# Nanobody design against a galactitol-specific IIA component

The target is the galactitol-specific IIA component of a Lactobacillaceae phosphotransferase system, a bacterial apparatus for sugar uptake. The site spans helices, strands and loops, and mixes hydrophobic side chains with polar and charged ones.

Target sequence: MFSKSLVNLNVCVNNADELFDFIGKDAHEKGFANENYVRGLKKREAQYPTGLIFSDIKLALPHVDSIYINKPFIYVAKNAFPLKWFQMGDSKEMEVNNFLFLGIKEPQKQVGLLSSIIASFQDKSFVDDFKKIDTSDVMVKLMINKFAQIAV

Starting nanobody: QVQLQESGGGLVQPGGSLRLSCAASGRISDVAAASWFRQAPGKEREFVATARWSKDGTFYADSVQGRFTVSRDNAKNTVYLQMNSLKPEDTAVYYCAILQYVRGSGLYFYWGQGTQVTVSS

Modelled complex:
């Protein structure tokens, strides 16, 4: 689920479409998602935005229907500057530069993981560590340490 | 699919307490978390507290830590926010929110209509 090859903390794109092209193509080429994944990301985000404002961080959770996913994954991305985004639920405008691309293959088994991700980004200690980390190796260790023991 | 109704807001003096309730109705399955947010006039909506739906786990914004307590009653599909030691800065419309995972489809976030909390002498 976590791999340093699924971390890019130095993305420098100008908008959501470029981000989905860049990260989505990489996830597809690595075998985690099928050929329709990028198109699915763009369509789903436009219809159901995934932006969230936590107490200490803003985050988006781009994801798609499980039919686009070959293997479960979480792709961690940070863009160099905030991108225009929209809030989950009510589509209000926001800015965001932190992203977790969610590859959900077995949705019923992953509810506990999703709950834990949301809870962790409300935790100031975890968020402080997440913000400071600028290398893929350290980021993967943080994510594995926090989430590897979560069942369902 | 999910409808949320907040209640329990009102006017209270500084130092007072209020208990907010949020009743959820509709399809209440695969809920990841229930949260409280607030929005003061002219400000952005901000996170207040969250509870995990199926497991123990609560999280609070720094501004309310130690004063507010979130809890849930899964039998009643209801989440609560106990607010103690209230300050004028806590004056806001308080919103309940539920994050639901719909199998095969993804994450969906539902908002309540809000309940006004006013803290003034």
């Amino acid at each position: 689920m976590f791999s340093k090859s699924l971390v890019n903390l130095n993305v420098c794109v100008n908008n959501a479409d470029e981000l989905f092209d860049f990260i989505g193509k990489d996830a597809h080429e690595k075998g985690f998602a099928n050929e329709n994944y990028v198109r699915g990301l763009k369509k789903r985000e436009a219809q159901y935005p995934t932006g969230l404002i936590f107490s200490d961080i803003k985050l988006a959770l781009p994801h798609v229907d499980s039919i686009y996913i070959n293997k479960p994954f979480i792709y961690v991305a940070k863009n160099a500057f905030p991108l225009k985004w929209f809030q989950m639920g009510d589509s209000k405008e926001m800015e965001v530069n932190n992203f977790l691309f969610l590859g959900i293959k077995e949705p019923q088994k992953q509810v506990g993981l999703l709950s834990s991700i949301i809870a962790s980004f409300q935790d100031k200690s975890f968020v402080d560590d997440f913000k400071k980390i600028d290398t893929s190796d350290v980021m993967v260790k943080l994510m594995i340490n926090k989430f590897a023991q979560i069942a369902v | 699919q999910v409808q949320l109704q907040e209640s329990g807001g009102g006017l209270v003096q500084p130092g007072g307490s209020l208990r907010l309730s949020c009743a959820a109705s509709g399809r209440i399955s695969d809920v990841a978390a229930a949260s409280w947010f607030r929005q003061a006039p002219g400000k952005e909506r901000e996170f207040v507290a969250t509870a995990r739906w199926s497991k123990d786990g609560t999280f609070y914004a720094d501004s309310v830590q130690g004063r507010f307590t979130v809890s849930r009653d899964n039998a009643k599909n209801t989440v609560y926010l106990q607010m103690n030691s209230l300050k004028p800065e806590d004056t806001a419309v308080y919103y309940c929110a539920i994050l639901q995972y719909v199998r095969g489809s993804g994450l969906y976030f539902y908002w309540g209509q809000g309940t006004q909390v006013t803290v003034s002498s």

All structures and binding outcomes here are computed predictions, not measurements. Each design alters the working design, the best nanobody so far. Residues are numbered sequentially along each chain, without an antibody numbering scheme.

## 1. p.Phe59Gly + p.Leu99Ile

Binder Phe59, in CDR2, packs against target Ala119 and Gln122, while Leu99, in CDR3, rests on target Ile118. Computed binding goes down sharply, and the complex cannot be modelled reliably. Losing the ring and moving the leucine's branch point could each disturb packing, but their effects cannot be separated.

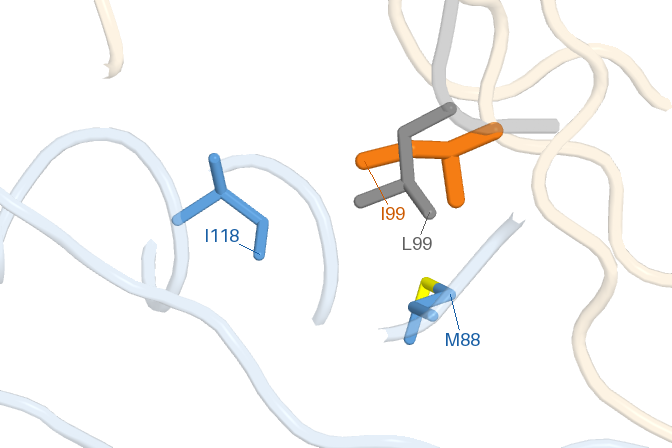
The p.Leu99Ile change near target Met88 and Ile118, with the old side chain gray, the new one orange and target residues blue. Each close-up shows one of several predicted models, with close polar atoms joined by dashes; the text follows the consensus of the predictions, so the two can differ.

## 2. p.Arg52Phe

Arg52, in the binder's CDR2, hydrogen-bonds to target Ser115. With phenylalanine, computed binding goes down. No dependable arrangement emerges, but a broad, rigid ring may fit poorly against this helix.

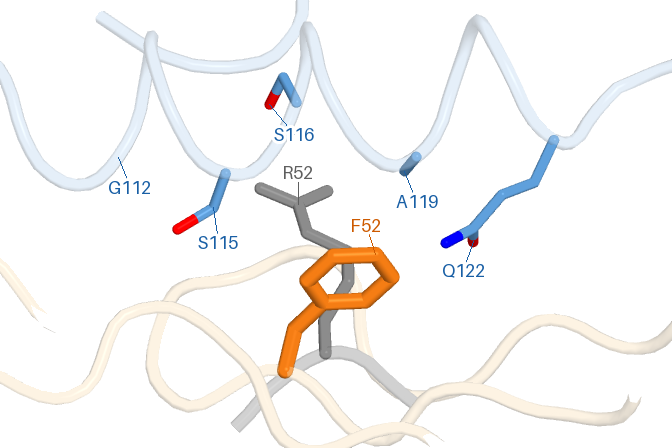
The p.Arg52Phe change beside target Ser115, Ser116 and Ala119.

## 3. p.Tyr108Phe

Binder Tyr108, in CDR3, lies against target Tyr48. Removing its hydroxyl sends computed binding down. The docking becomes uncertain, so it is only an inference that this position prefers a ring with a polar group.

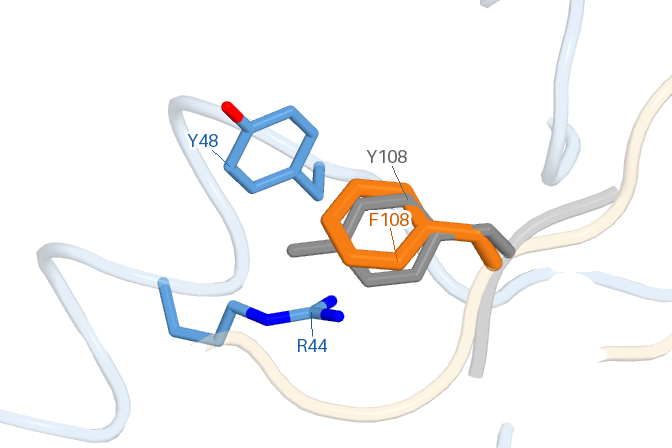
The p.Tyr108Phe change with target Arg44 and Tyr48.

## 4. p.Leu107Gln

In CDR3, binder Leu107 packs on target His63 and Leu114, and makes backbone hydrogen bonds to target Arg44 and His63. Computed binding goes down steeply, leaving no trustworthy model of the complex. A polar amide is probably costly to bury where leucine fits, and may unsettle those backbone bonds.

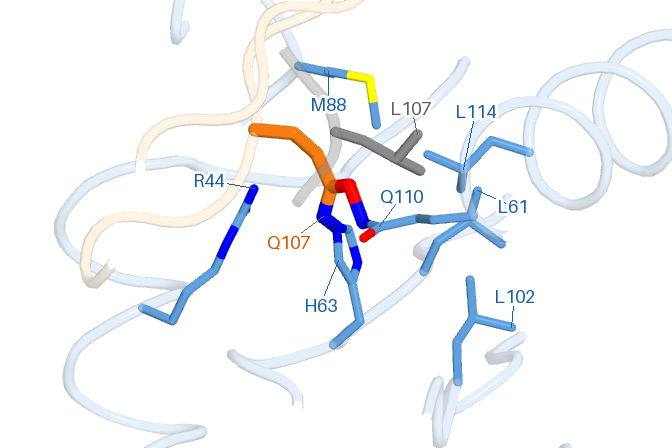
The p.Leu107Gln change among target Arg44, His63 and Leu114.

## 5. p.Tyr101Arg

The binder's CDR3 residue Tyr101 covers target Ile104, Pro107 and Leu114. Arginine brings computed binding down. Its placement is unresolved, but a flexible, charged chain seems a poor substitute for a ring on this hydrophobic patch.

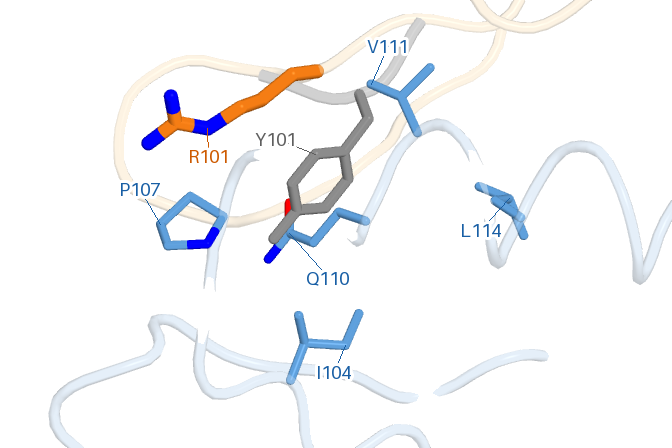
The p.Tyr101Arg change facing target Ile104, Pro107 and Leu114.

## 6. p.Ala32Ile

Binder Ala32, in CDR1, touches target Ser115 and hydrogen-bonds to it through the backbone. Computed binding goes up, and this becomes the working design. Ile32 lacks that bond but packs on target Leu114, Ser115 and Ile118, probably filling hydrophobic space beyond alanine's reach.

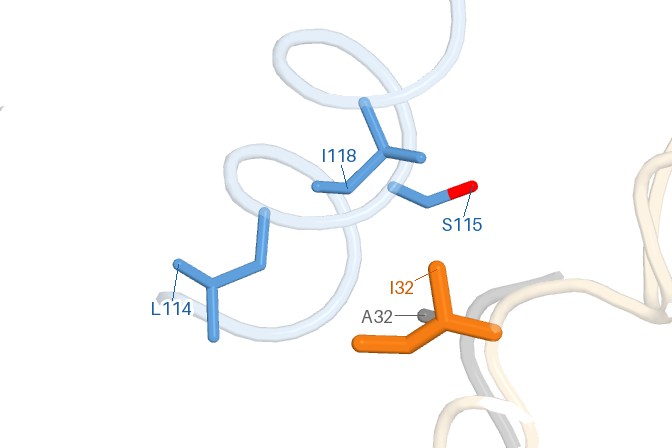
The p.Ala32Ile change against target Leu114, Ser115 and Ile118.

## 7. p.Gly104Ser

Gly104, in the binder's CDR3, only grazes target Asp65, Ser66 and Pro107. Computed binding holds level, so the change is not kept. Serine merely brushes target Asp65 and Pro107, consistent with a peripheral position.

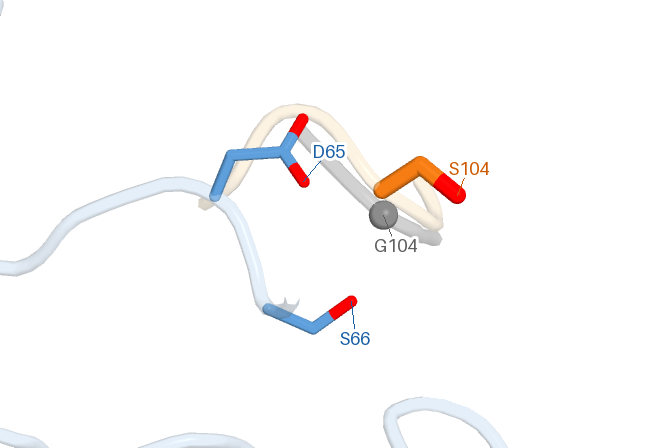
The p.Gly104Ser change near target Asp65 and Ser66.

## 8. p.Phe109Met

Binder Phe109, in CDR3, sits against target Leu52 and Met88. Here computed binding goes up markedly, and Met109 joins Ile32 in the working design. Its partners are the same, so contacts alone do not explain the gain. A flexible chain may settle between them more easily than a ring.

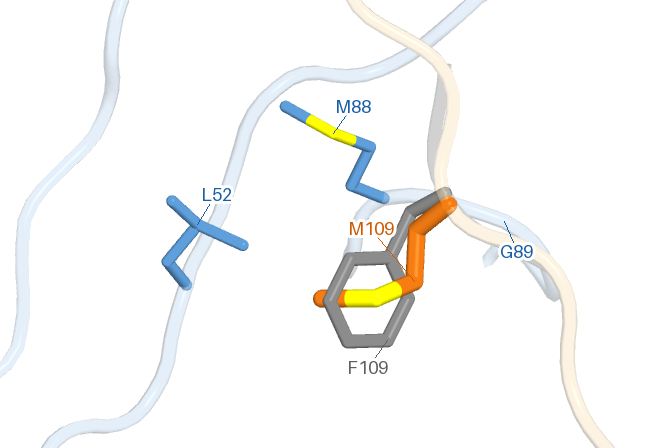
The p.Phe109Met change beside target Leu52, Met88 and Gly89.

## 9. p.Phe59Pro

Binder Phe59 spans target Ala119 and Gln122. Proline takes computed binding down and is discarded. It retains target Gln122 but not Ala119, and binder Arg52 loses its bond to target Ser115. New contacts, from binder Ile32 to target Val111 and binder Thr50 to target Gln122, apparently cannot make up for the missing ring.

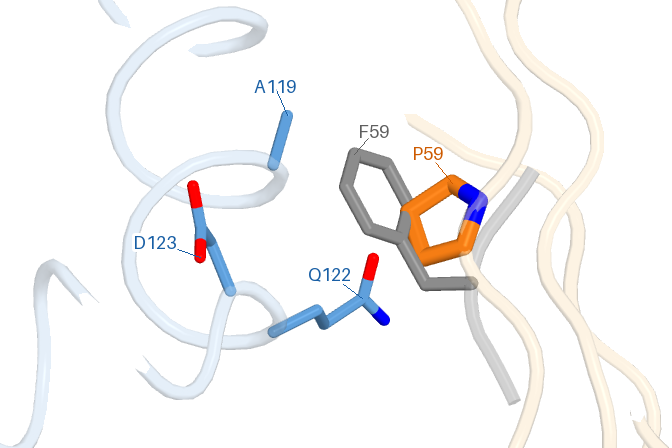
The p.Phe59Pro change with target Ala119, Gln122 and Asp123.

## 10. p.Arg103Glu

In the working design, CDR3 residue Arg103 skims target Pro107 and Gln108. Reversing its charge leaves computed binding about the same, and arginine stays. Glu103 packs on target Pro107, but charge seems to matter little at this edge.

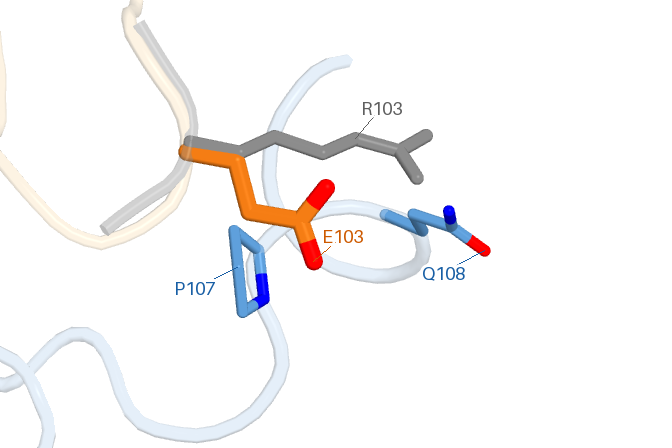
The p.Arg103Glu change near target Pro107 and Gln108.

## 11. p.Asp30Leu + p.Tyr101Arg

Binder Asp30, in CDR1, touches target Val111, and binder Tyr101 lies across target Ile104, Pro107, Val111 and Leu114. Computed binding goes down by a wide margin. Leu30 keeps its partner, while Arg101 loses only target Val111. Arginine is also unfavorable alone in design 5, making it a likely contributor, though leucine's share is unknown.

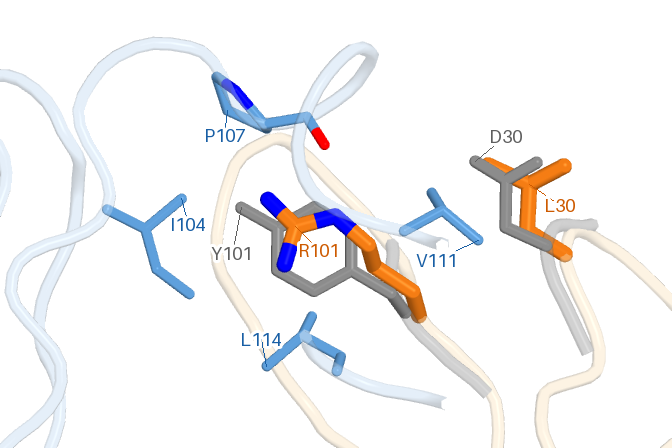
The p.Asp30Leu + p.Tyr101Arg changes with target Ile104, Pro107, Val111 and Leu114.

## 12. p.Gly104Asp + p.Tyr108His

Binder Gly104 has slight contact with target Asp65, and binder Tyr108 packs on target Tyr48. Computed binding goes up, and both changes enter the working design. His108 keeps the packing and adds a hydrogen bond to target Arg44, whereas Asp104 puts a like charge near target Asp65. Histidine is the more plausible source of the gain, but neither change is tested alone.

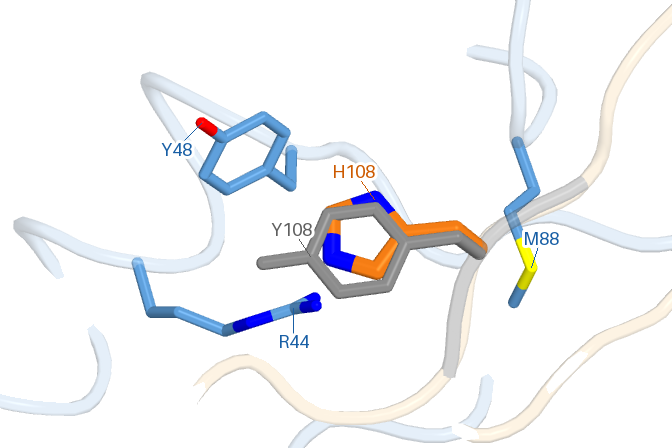
The p.Tyr108His change among target Arg44, Tyr48 and Met88.

## 13. p.Leu99Lys + p.Tyr101Leu

Binder Leu99 meets target Ile118, and binder Tyr101 covers target Ile104, Pro107 and Leu114. The pair drives computed binding far down. Lys99 lies against target Leu52 and Ile118, and Leu101 trades target Ile104 for Val111. Binder framework residues Phe37 and Phe47 also lose target Ile53 and Phe54, respectively. A charge in hydrophobic surroundings, the missing ring, or both may be responsible.

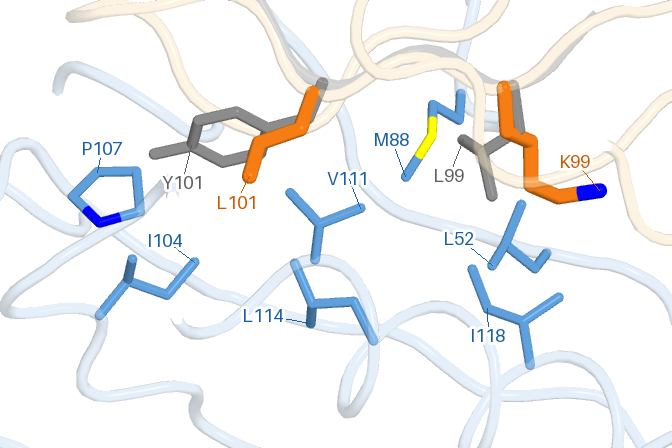
The p.Leu99Lys + p.Tyr101Leu changes with target Leu52, Ile104, Leu114 and Ile118.

## 14. p.Arg52Ile

Binder Arg52 now packs on target Ala119 as well as bonding to target Ser115. Computed binding is essentially unchanged, and the change is set aside. Ile52 contacts target Ile118 and Ala119, so hydrophobic packing may offset the lost bond.

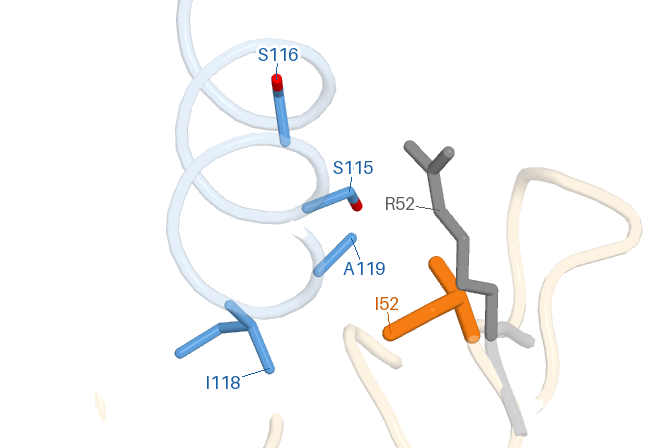
The p.Arg52Ile change beside target Ser115, Ile118 and Ala119.

## 15. p.Tyr101Trp + p.Arg103Thr

Binder Tyr101 rests on target Ile104, Pro107 and Leu114, while binder Arg103 hardly reaches target Gln108. Computed binding stays much the same, and neither change is kept. Trp101 preserves the ring's contacts and adds target His63, while Thr103 has no lasting partner. Another aromatic appears acceptable at 101, although the two changes could offset each other.

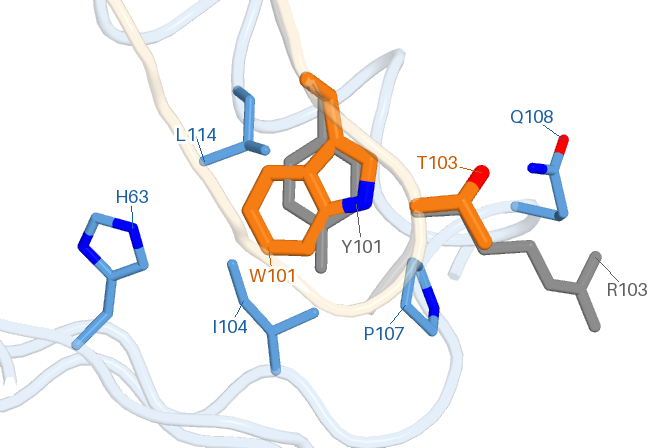
The p.Tyr101Trp + p.Arg103Thr changes near target His63, Ile104, Pro107 and Gln108.

## 16. p.Tyr101Ile + p.Met109Leu

Binder Tyr101 contacts target Ile104, Pro107 and Leu114, and binder Met109 contacts target Met88. Computed binding goes down. Leu109 keeps its partner, but Ile101, like leucine earlier, misses target Ile104. Shorter reach may explain the loss, though a cost from replacing methionine cannot be excluded.

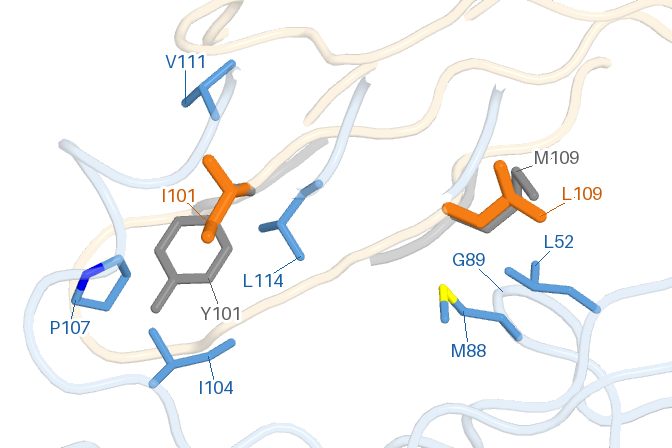
The p.Tyr101Ile + p.Met109Leu changes with target Met88, Ile104, Pro107 and Leu114.

## 17. p.Arg52Val

Binder Arg52 engages target Ser115 and Ala119. Valine makes little difference to computed binding and is not adopted. It packs on both residues, while binder Ser54 bonds to target Ser115 and binder Lys55 meets target Ser116, suggesting that neighbors compensate. Binder His108 loses its bond to target Arg44, so that bond may not be essential.

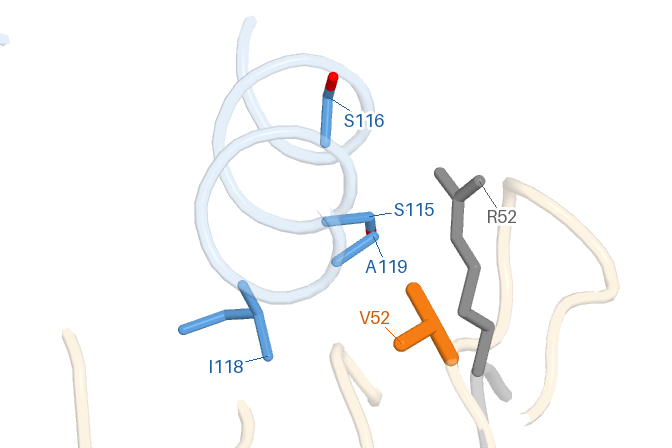
The p.Arg52Val change against target Ser115, Ser116 and Ala119.

## 18. p.Thr50Ser

Thr50, in the binder's CDR2, packs on target Gln122. With serine, computed binding holds steady, and threonine remains. Ser50 hydrogen-bonds to the same glutamine, apparently an even exchange for the lost packing.

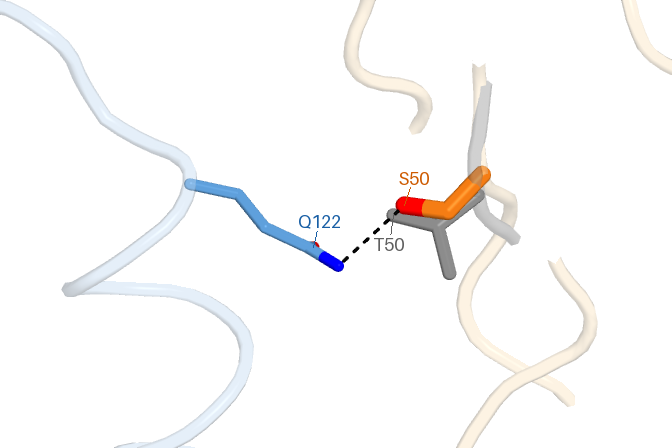
The p.Thr50Ser change beside target Gln122.

## What the target favors

The best nanobody is design 12, carrying p.Ala32Ile + p.Gly104Asp + p.Tyr108His + p.Phe109Met. Its computed binding is far above the starting level, and its interface is modelled with confidence.

Final nanobody: QVQLQESGGGLVQPGGSLRLSCAASGRISDVIAASWFRQAPGKEREFVATARWSKDGTFYADSVQGRFTVSRDNAKNTVYLQMNSLKPEDTAVYYCAILQYVRDSGLHMYWGQGTQVTVSS

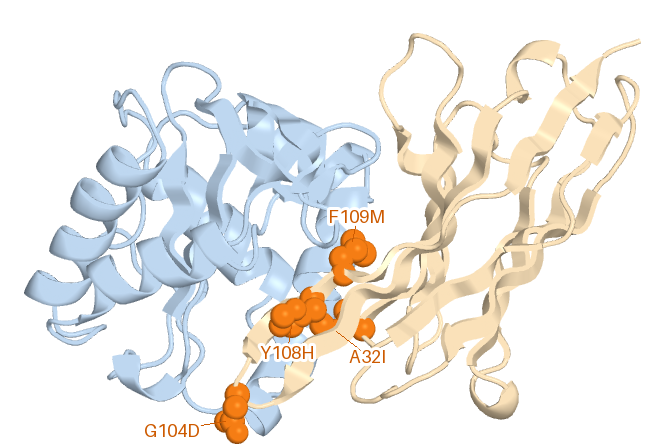
The final complex, with the target pale blue, the binder pale orange and side chains that differ from the start as orange spheres.

The predictions favor well-fitted hydrophobic side chains, chiefly in CDR3. The clearest gains come from binder Met109 against target Met88 and binder Ile32 near target Ser115. Binder Leu107 at target His63 and Phe59 across target Ala119 and Gln122 appear worth preserving. So do an aromatic ring at binder position 101, over target Ile104, Pro107 and Leu114, and, less certainly, binder Leu99 on target Ile118. Binder position 108 seems to suit a polar ring near target Tyr48 and Arg44.

The framework also takes part, though its role is untested. Binder Phe37, Phe47 and Trp111 supply packing, while Glu44 and Arg45 form salt bridges with target Lys58 and Asp90, respectively.

Binder positions 50, 103 and 104 tolerate the single changes tried, and 52 accepts arginine, isoleucine or valine. The predictions argue against glutamine at 107, arginine at 101, proline at 59 and phenylalanine at 52, 108 or 109. Paired changes also cast doubt on glycine at 59, lysine or isoleucine at 99, and aliphatic replacements at 101.